# Designing a minibinder for a Mut7-C protein

The target is a Mut7-C RNase domain-containing protein from Chloroflexota bacteria. The site spans a helix bearing R20, R23, W24 and I27, a strand running from D136 to W140, and a neighbouring stretch from A115 to W123.

Target sequence: MHAHGNSGSARFVADTMLGRLARWLRILGYDTHYDPALDDDALLRIAQAEDRILLTRDHALARRGGPSAFLIDHDDLLAQIQAIRQRFGDPLDAPFSRCPVCNARLVPVPREAVAAYVPAFVWQQHERFHRCPSCDRIYWPGTHFERMQAVLRALQIRCAPLEDHEGLRSSP

Starting 75-residue binder: QRKLAYVGADVTVVEEDGDYWLEIKLFPKKGKPKILNNIGELYKPEPKTEEDKKELEELAEKFKELIKKEIEANQ

The predicted pose of the binder on its target:
């Protein structure tokens, strides 16, 4: 039940059909392995080897995983997230602290360090940037960042902002 | 004035697993492109509409034009 109680929040590996859920779990701060090239045997091996909960909508796969699997019955993304929070607790990391593409922890970078690599209309409007050290992507809050924060508040997840909470600095 | 590390750019709307976002690729003279994303565009839990796609495509076009002008001004 409490697979990671002494070492932090639960860690996940998501079935290939759950790419969107995996991305959102990463956004929320959960360590979530996702690779759509994995077959069921590889998913089960990763769950065991890395002490991760396998998230799946496949009843047969969930049965094969036993206590290392969690069946996702809901179609609705927010309901899926709530079920995971209810069973496994809140993420150890803050929201917006993990790369949605590769799962690595994002690092803040000085605005000056990215001046040569960010278009002027972004650089002039934003003070804070984050970089993924694994895939080298640069992130900043987008035009709909306020809507993402509203989703987090509706889920009642405490968050540290990747940027100041002022909406006045939204990109055009 | 900033010295740019890129001489070209592309801005695309990427669709993956029911999410849409903008992806800016900046092409240096040599080497691999630098990829940038705005994180806010991964926000919508509801199904995407045609209006959502159109909005992002219009934004992508606006970004392309701004970056093109910036590159031309710095060459």
């Amino acid at each position: 039940m409490h697979a990671h109680g002494n070492s932090g929040s639960a860690r996940f590996v998501a079935d290939t059909m759950l790419g969107r859920l995996a991305r959102w779990l990463r956004i929320l701060g959960y360590d979530t392995h996702y690779d759509p090239a994995l077959d069921d045997d590889a998913l089960l091996r990763i769950a065991q080897a890395e002490d991760r909960i396998l998230l799946t909508r496949d009843h047969a796969l969930a049965r094969r995983g036993g206590p290392s699997a969690f069946l996702i019955d809901h179609d609705d993304l927010l309901a899926q997230i709530q079920a995971i929070r209810q069973r496994f607790g809140d993420p150890l990391d803050a929201p917006f602290s993990r790369c949605p593409v590769c799962n690595a922890r994002l690092v803040p970078v000085p605005r000056e360090a990215v001046a040569a690599y960010v278009p002027a209309f972004v650089w002039q409007q934003h003070e804070r940037f984050h970089r993924c050290p694994s895939c080298d992507r640069i992130y900043w809050p987008g035009t709909h960042f306020e809507r993402m924060q509203a989703v987090l508040r509706a889920l009642q997840i405490r968050c540290a902002p990747l940027e100041d909470h002022e909406g006045l600095r939204s990109s055009p | 004035q900033r010295k740019l590390a890129y001489v070209g750019a592309d801005v695309t709307v990427v669709e993956e697993d029911g999410d849409y976002w903008l992806e800016i690729k900046l092409f240096p003279k040599k080497g691999k492109p630098k990829i940038l994303n705005n994180i806010g565009e991964l926000y919508k839990p509801e199904p995407k509409t045609e209006e959502d796609k159109k909005e992002l495509e219009e934004l992508a076009e606006k970004f392309k034009e701004l970056i093109k002008k910036e590159i031309e001004a710095n060459q």

All structures and reported effects on binding come from computation, not from experiment. Each mutant is compared with the parent, the best design so far. Substituted residues always belong to the binder, and the partners they touch belong to the target.

## The central loop and its neighbours

The first mutant makes the loop substitutions I39M and Y43F. I39 touches F96 and Y139 and forms a backbone hydrogen bond with W140, while Y43 lies against R147 and M148. The prediction is that binding goes up. M39 adds P100, and F43 settles among the target's W24, I27, L28, F96, M148 and V151. Losing the hydroxyl plausibly lets the ring enter this hydrophobic pocket, though either substitution could contribute. This mutant becomes the parent.

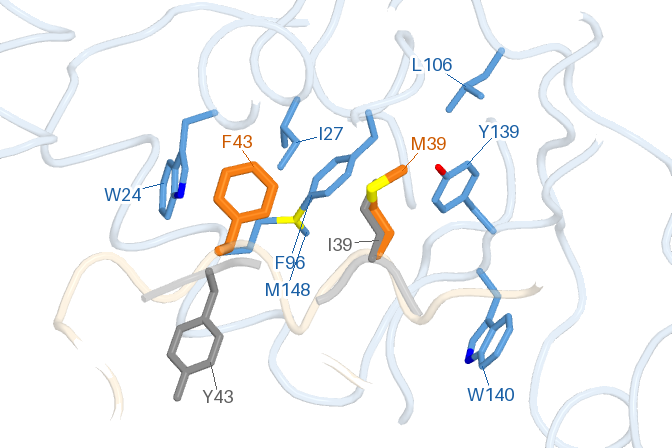
Y43F and I39M near target W24, I27, F96 and M148, with old side chains gray, new ones orange and target residues blue. Throughout, dashed lines are the polar contacts of just the one model drawn; a bond that most other predictions lack is treated as absent in the text.

Next come I35L and F43K. I35, in the third strand, touches R137 and pairs its backbone with I138; F43 occupies the pocket. The complex is predicted to form less readily. L35 keeps the same contacts, but K43 only grazes W24, H144 and M148, probably because burying a charge is costly.

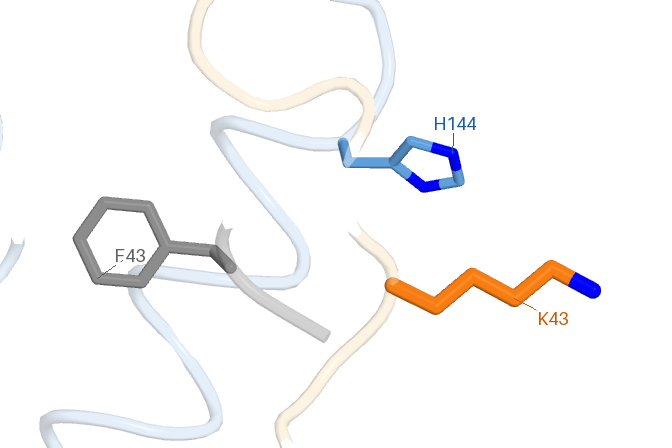
F43K near target H144, with the old binder laid onto the new pose.

E23K, F43L and L66F alter a second-strand salt bridge to R137, the pocket residue, and a helix contact with F121. The combination appears strongly detrimental to predicted binding. K23 has no lasting partner, L43 reaches W24 and I27, and F66 still meets F121. Placing a positive charge near R137 is a plausible cause.

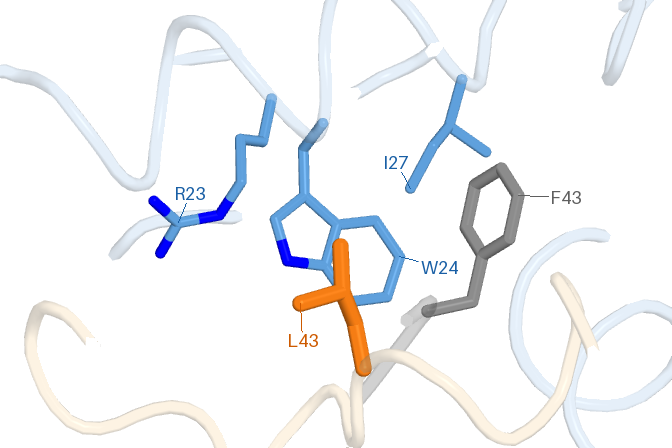
F43L near target R23, W24 and I27, with the old binder laid onto the new pose.

L26K and L36Y replace a second-strand leucine that brushes Y117 and P119 and a third-strand leucine resting against V118 and W140. All told, this mutant is predicted to bind far more weakly. It cannot be placed reliably on the target, so disruption of this hydrophobic patch is only a guess.

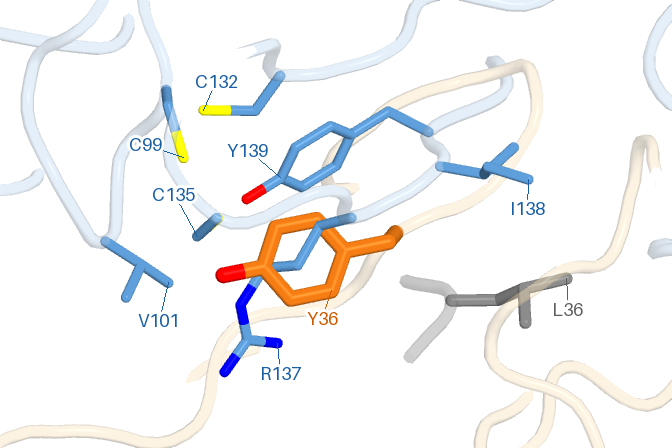
L36Y near target R137, I138 and Y139, with the mutant laid onto the earlier pose.

E23D, F43L and F63Y shorten the acid facing R137, shrink the pocket residue and add a hydroxyl to a helix ring touching F121. Afterwards, the binder is expected to hold tighter. D23 keeps the salt bridge, L43 touches W24, I27 and M148, Y63 stays against F121, and binder M39 gains I27. No substitution can be credited alone, but leucine looks acceptable at 43, shifting suspicion for the earlier loss toward E23K or L66F. This is the new parent.

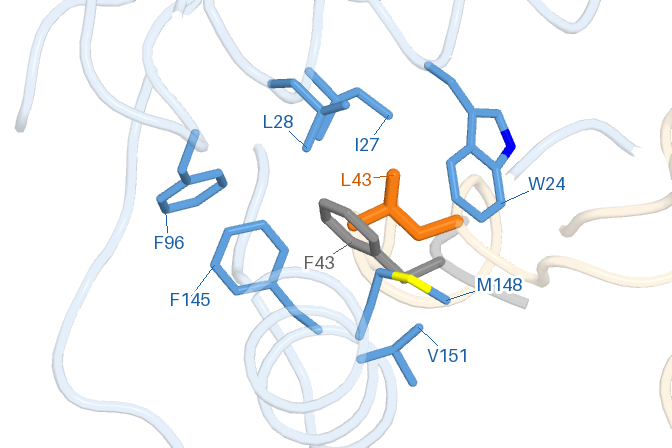
F43L among target W24, I27, F96, M148 and V151.

## The strand pairing and flanking loops

L4Q changes a loop residue that skims A116, and L36F enlarges the leucine against V118 and W140. The predicted change in binding is a large decrease. Q4 remains peripheral, whereas F36 trades V118 for Y117 and I138, and binder K34 loses its packing against I138. The ring may be too bulky for this spot.

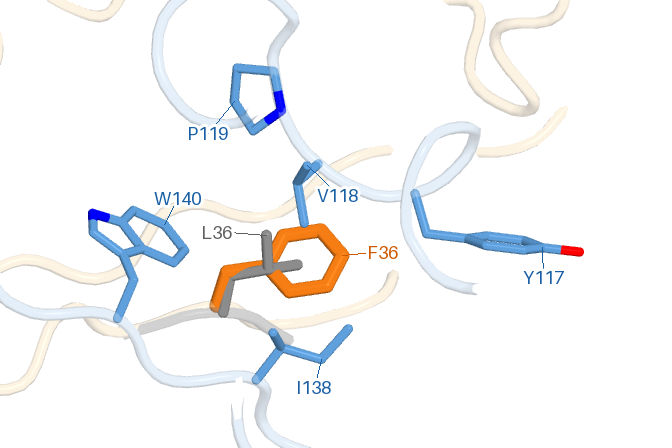
L36F among target Y117, V118, I138 and W140.

N38D and K44Q change a third-strand residue touching W140 and a loop residue whose backbone hydrogen-bonds to R20. Here the call is for predicted binding to rise. Both contacts persist, and binder L42 actually loses its contacts with W24 and I27, so the contacts do not explain the gain. Both substitutions make the binder more negative, which may suit this arginine-rich site. They are carried forward.

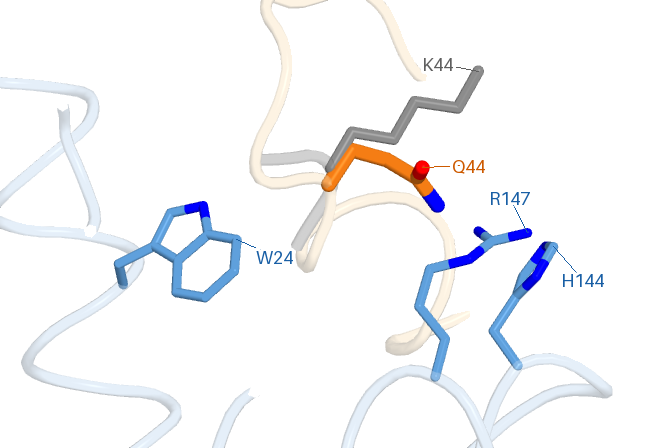
K44Q near target W24, H144 and R147.

Q44L and Y63F alter that same R20-bonded loop residue and restore phenylalanine against F121. With these, the modelled complex forms less readily, and the parent stays. F63 keeps its contact, but positions 44 and 45 lose their backbone bonds to R20, and binder G40 loses its bond to P141. A shifted loop is a likely explanation.

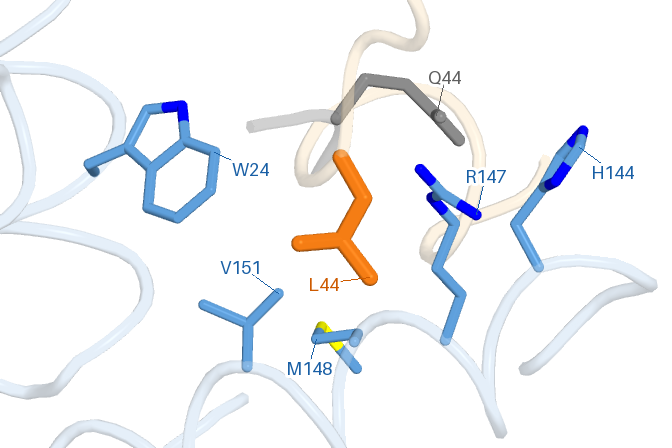
Q44L near target W24, H144 and R147.

Near the binder's N-terminus, K3F replaces a residue that grazes A116, and Y6K removes a ring lying against Y117. The pair looks highly detrimental to predicted binding. No dependable pose emerges; losing the aromatic contact may matter, but that cannot be checked.

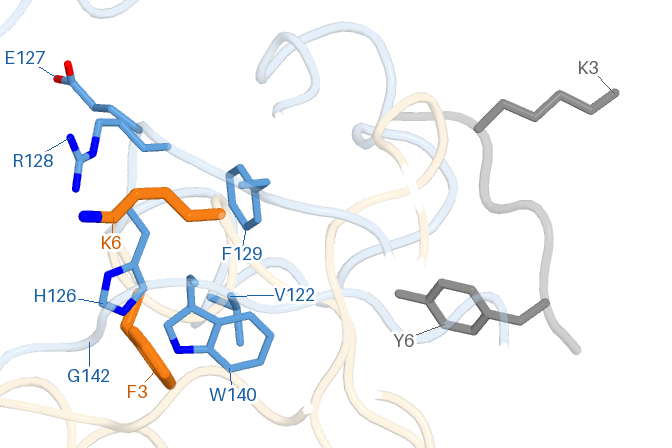
Y6K and K3F near target V122, H126 and F129, with the mutant laid onto the earlier pose.

E16N and N37S follow. First-strand E16 makes a salt bridge and a backbone hydrogen bond with R23. N37 hydrogen-bonds to R137, touches Y139 and pairs with the backbones of I138 and W140. Overall, the mutant is computed to bind more weakly. N16 still hydrogen-bonds to R23 without the charge pairing, and S37 loses the W140 bond. Either loss could be responsible.

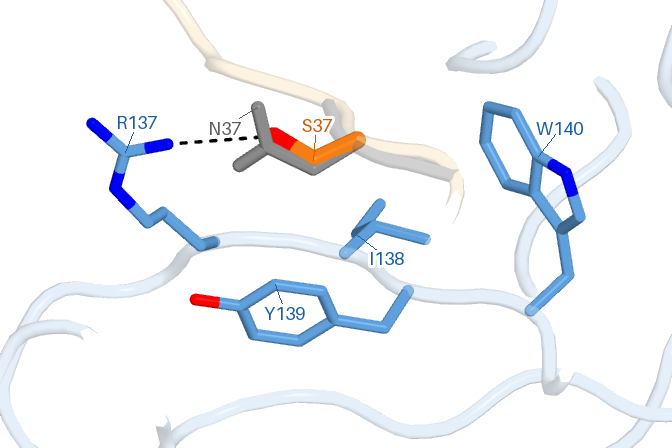
N37S beside the target strand from R137 to W140.

## The loop edges and the arginine patch

G40T and Q44W enlarge two loop residues whose backbones bond to P141 and R20, respectively. After these substitutions, the model suggests looser binding. T40 touches P141, G142, H144 and M148 but exchanges the P141 bond for one to H144; W44 keeps its bond and adds H144 and R147. Extra contact need not help, and here the loop may depend on glycine's conformational freedom.

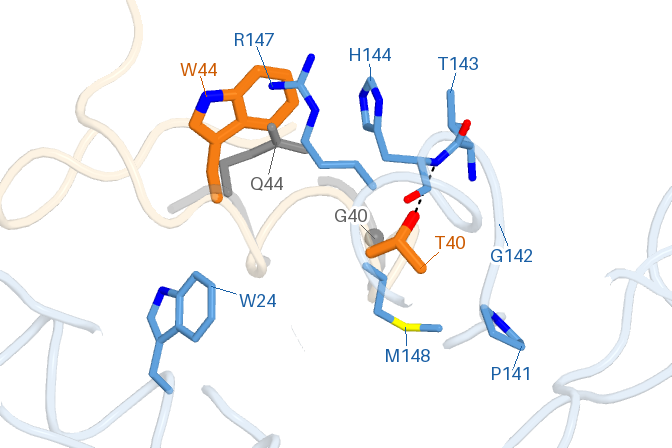
G40T and Q44W near target P141, H144, R147 and M148.

D19P replaces a second-strand acid that forms salt bridges with R20 and R23, while P47L changes a loop residue just within reach of R20. The computed effect on binding is a decrease. P19 still touches R20 but cannot pair with either charge, and L47 stays marginal. The lost salt bridges are the simplest explanation.

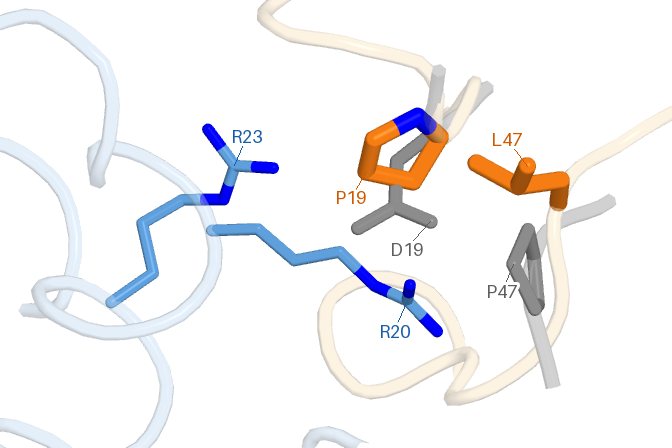
D19P and P47L near target R20 and R23.

P45V changes a loop proline that touches W24 and L78 and bonds through its backbone to R20. It comes with E70Y, at a helix residue that hydrogen-bonds to the A120 backbone. The forecast is that binding goes down. V45 retains only W24, and Y70 touches A120 without the bond. Proline may help shape the loop, while glutamate may anchor the helix.

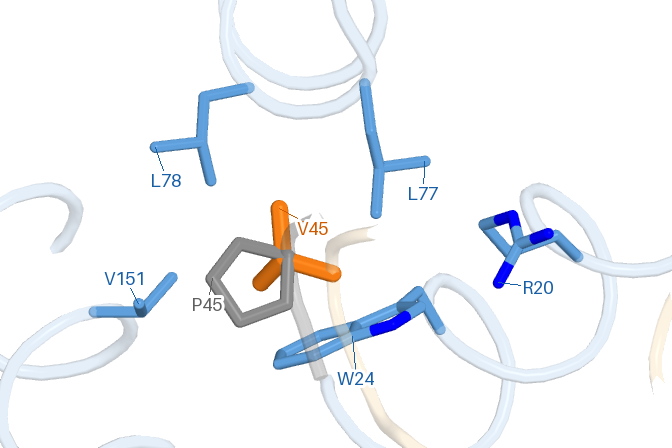
P45V near target R20, W24 and L78.

D17M, L42V and E70R change a loop acid paired with R23 and touching G19, a loop leucine against P100, and the glutamate bonded to A120. The complex is expected to form much less readily. V42 keeps P100 and gains a backbone bond to R23, but M17 merely brushes Y34 and R70 finds no stable partner. Losing both acidic anchors probably accounts for much of the drop.

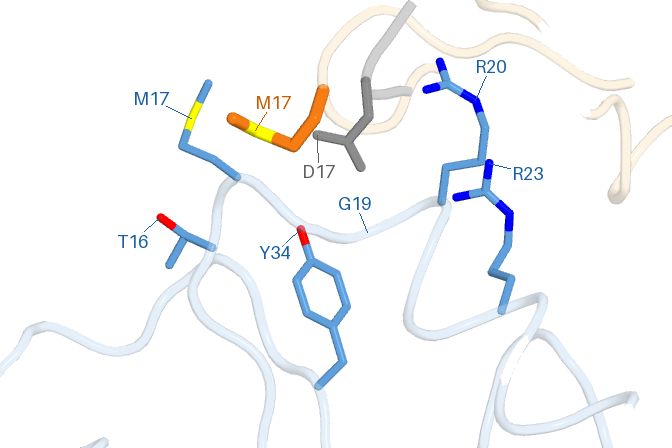
D17M near target G19, R23 and Y34.

## The binder's sheet

I24V trims a second-strand residue lightly touching P119, F121 and W140, and N37L replaces the asparagine bonded to R137, I138 and W140. Together they appear very detrimental to modelled binding. V24 has no consistent contact, L37 loses the R137 and W140 hydrogen bonds, and binder D23 loses its salt bridge. A nonpolar side chain at 37 probably disrupts the polar network around R137.

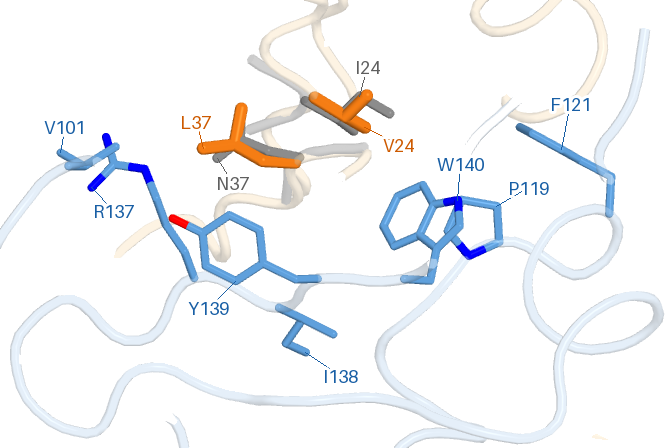
N37L and I24V near target F121, R137, Y139 and W140.

E16T removes an acid paired with R23, and L36V shortens the leucine against V118 and W140. On balance, this mutant is predicted to bind much more weakly. Its placement is too uncertain to interpret, though both substitutions alter established contacts.

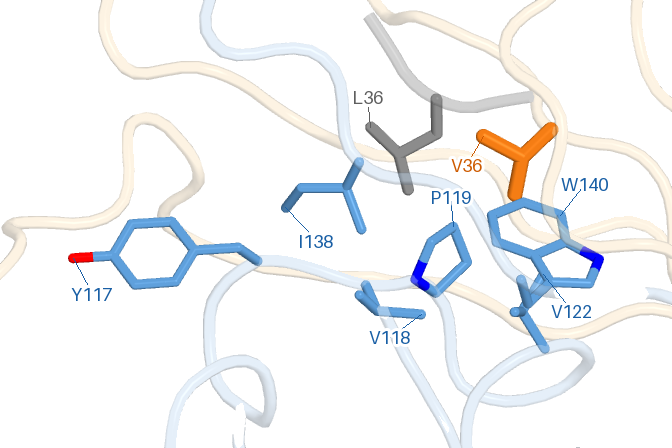
L36V near target V118, I138 and W140, with the mutant laid onto the earlier pose.

L36P, L43F and P45R change that strand leucine, the pocket residue against W24, I27 and M148, and the proline contacting R20, W24 and L78. The binder is then expected to hold far more loosely. P36 keeps only W140, F43 only W24, and R45 nothing lasting; binder D23 and N37 both lose their bonds to R137. Since phenylalanine suited 43 earlier, a proline distorting the strand or an arginine near R20 is a likelier cause.

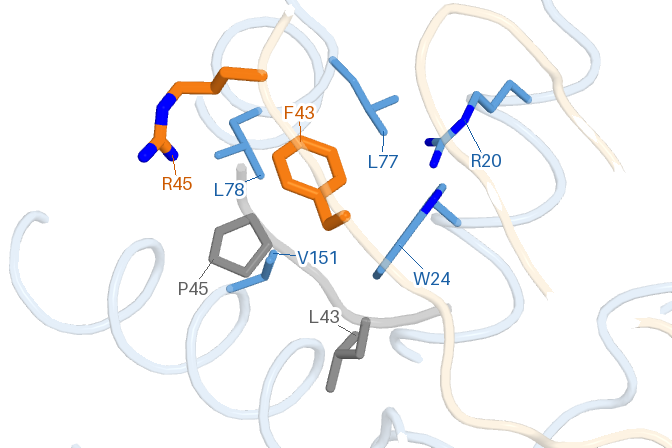
L43F and P45R near target R20, W24 and L78, with the old binder laid onto the new pose.

I24M and I35V replace the isoleucine skimming P119, F121 and W140 and the one that touches R137 and pairs with I138. The predicted result is a large decrease in binding. No trustworthy pose is found, leaving these conservative substitutions without a structural explanation.

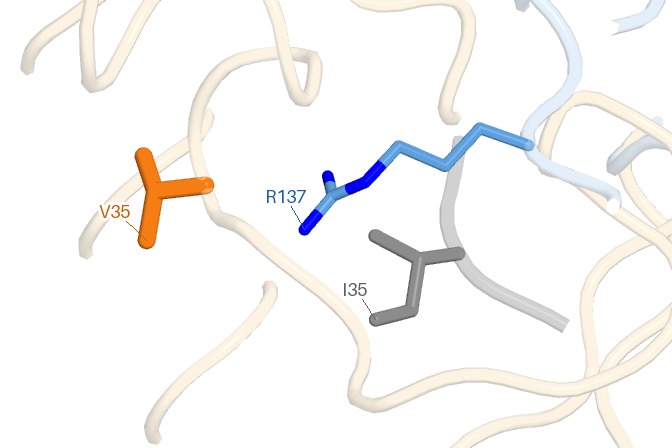
I35V near target R137, with the mutant laid onto the earlier pose.

## What the target asks of a binder

The best design is the N38D/K44Q mutant, which also carries E23D, I39M, Y43L and F63Y relative to the start. It is predicted to bind far better than the starting binder, with a confidently modelled interface.

Final sequence: QRKLAYVGADVTVVEEDGDYWLDIKLFPKKGKPKILNDMGELLQPEPKTEEDKKELEELAEKYKELIKKEIEANQ

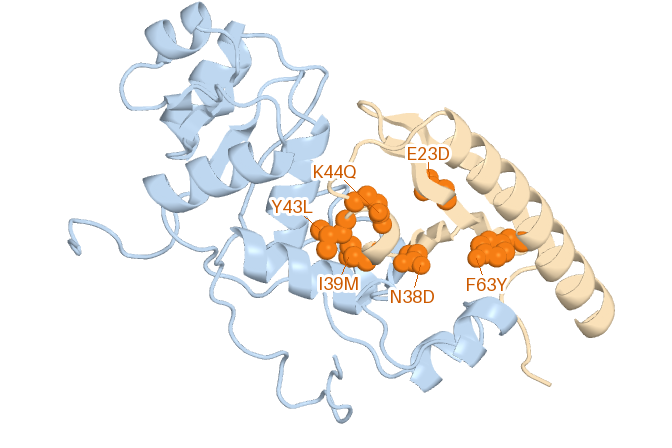
The final complex, with the target pale blue, the binder pale orange and side chains that differ from the start as orange spheres.

Because substitutions come in groups, advice about single positions is inference. The predictions favor a binder strand paired with target I138 and W140, with isoleucine at 35, polar asparagine at 37, and leucine at 36 against V118 and W140. Every mutant replacing L36 is predicted to bind far more weakly.

In the following loop, they favor methionine at 39 against F96 and P100, glycine at 40, and leucine or phenylalanine at 43 in the W24/I27/M148 pocket. Glutamine at 44 and proline at 45 preserve backbone bonds to R20.

Around this core, the favored design sets acids at 16, 17 and 19 against the R20/R23 patch, and another at 23 against R137. Binder Y6 covers Y117, helix residues Y63, L66 and I67 cover F121, and E70 bonds to A120. The changes to avoid are a charge in the hydrophobic pocket, loss or reversal of the acidic anchors, and added bulk at the expense of backbone hydrogen bonds.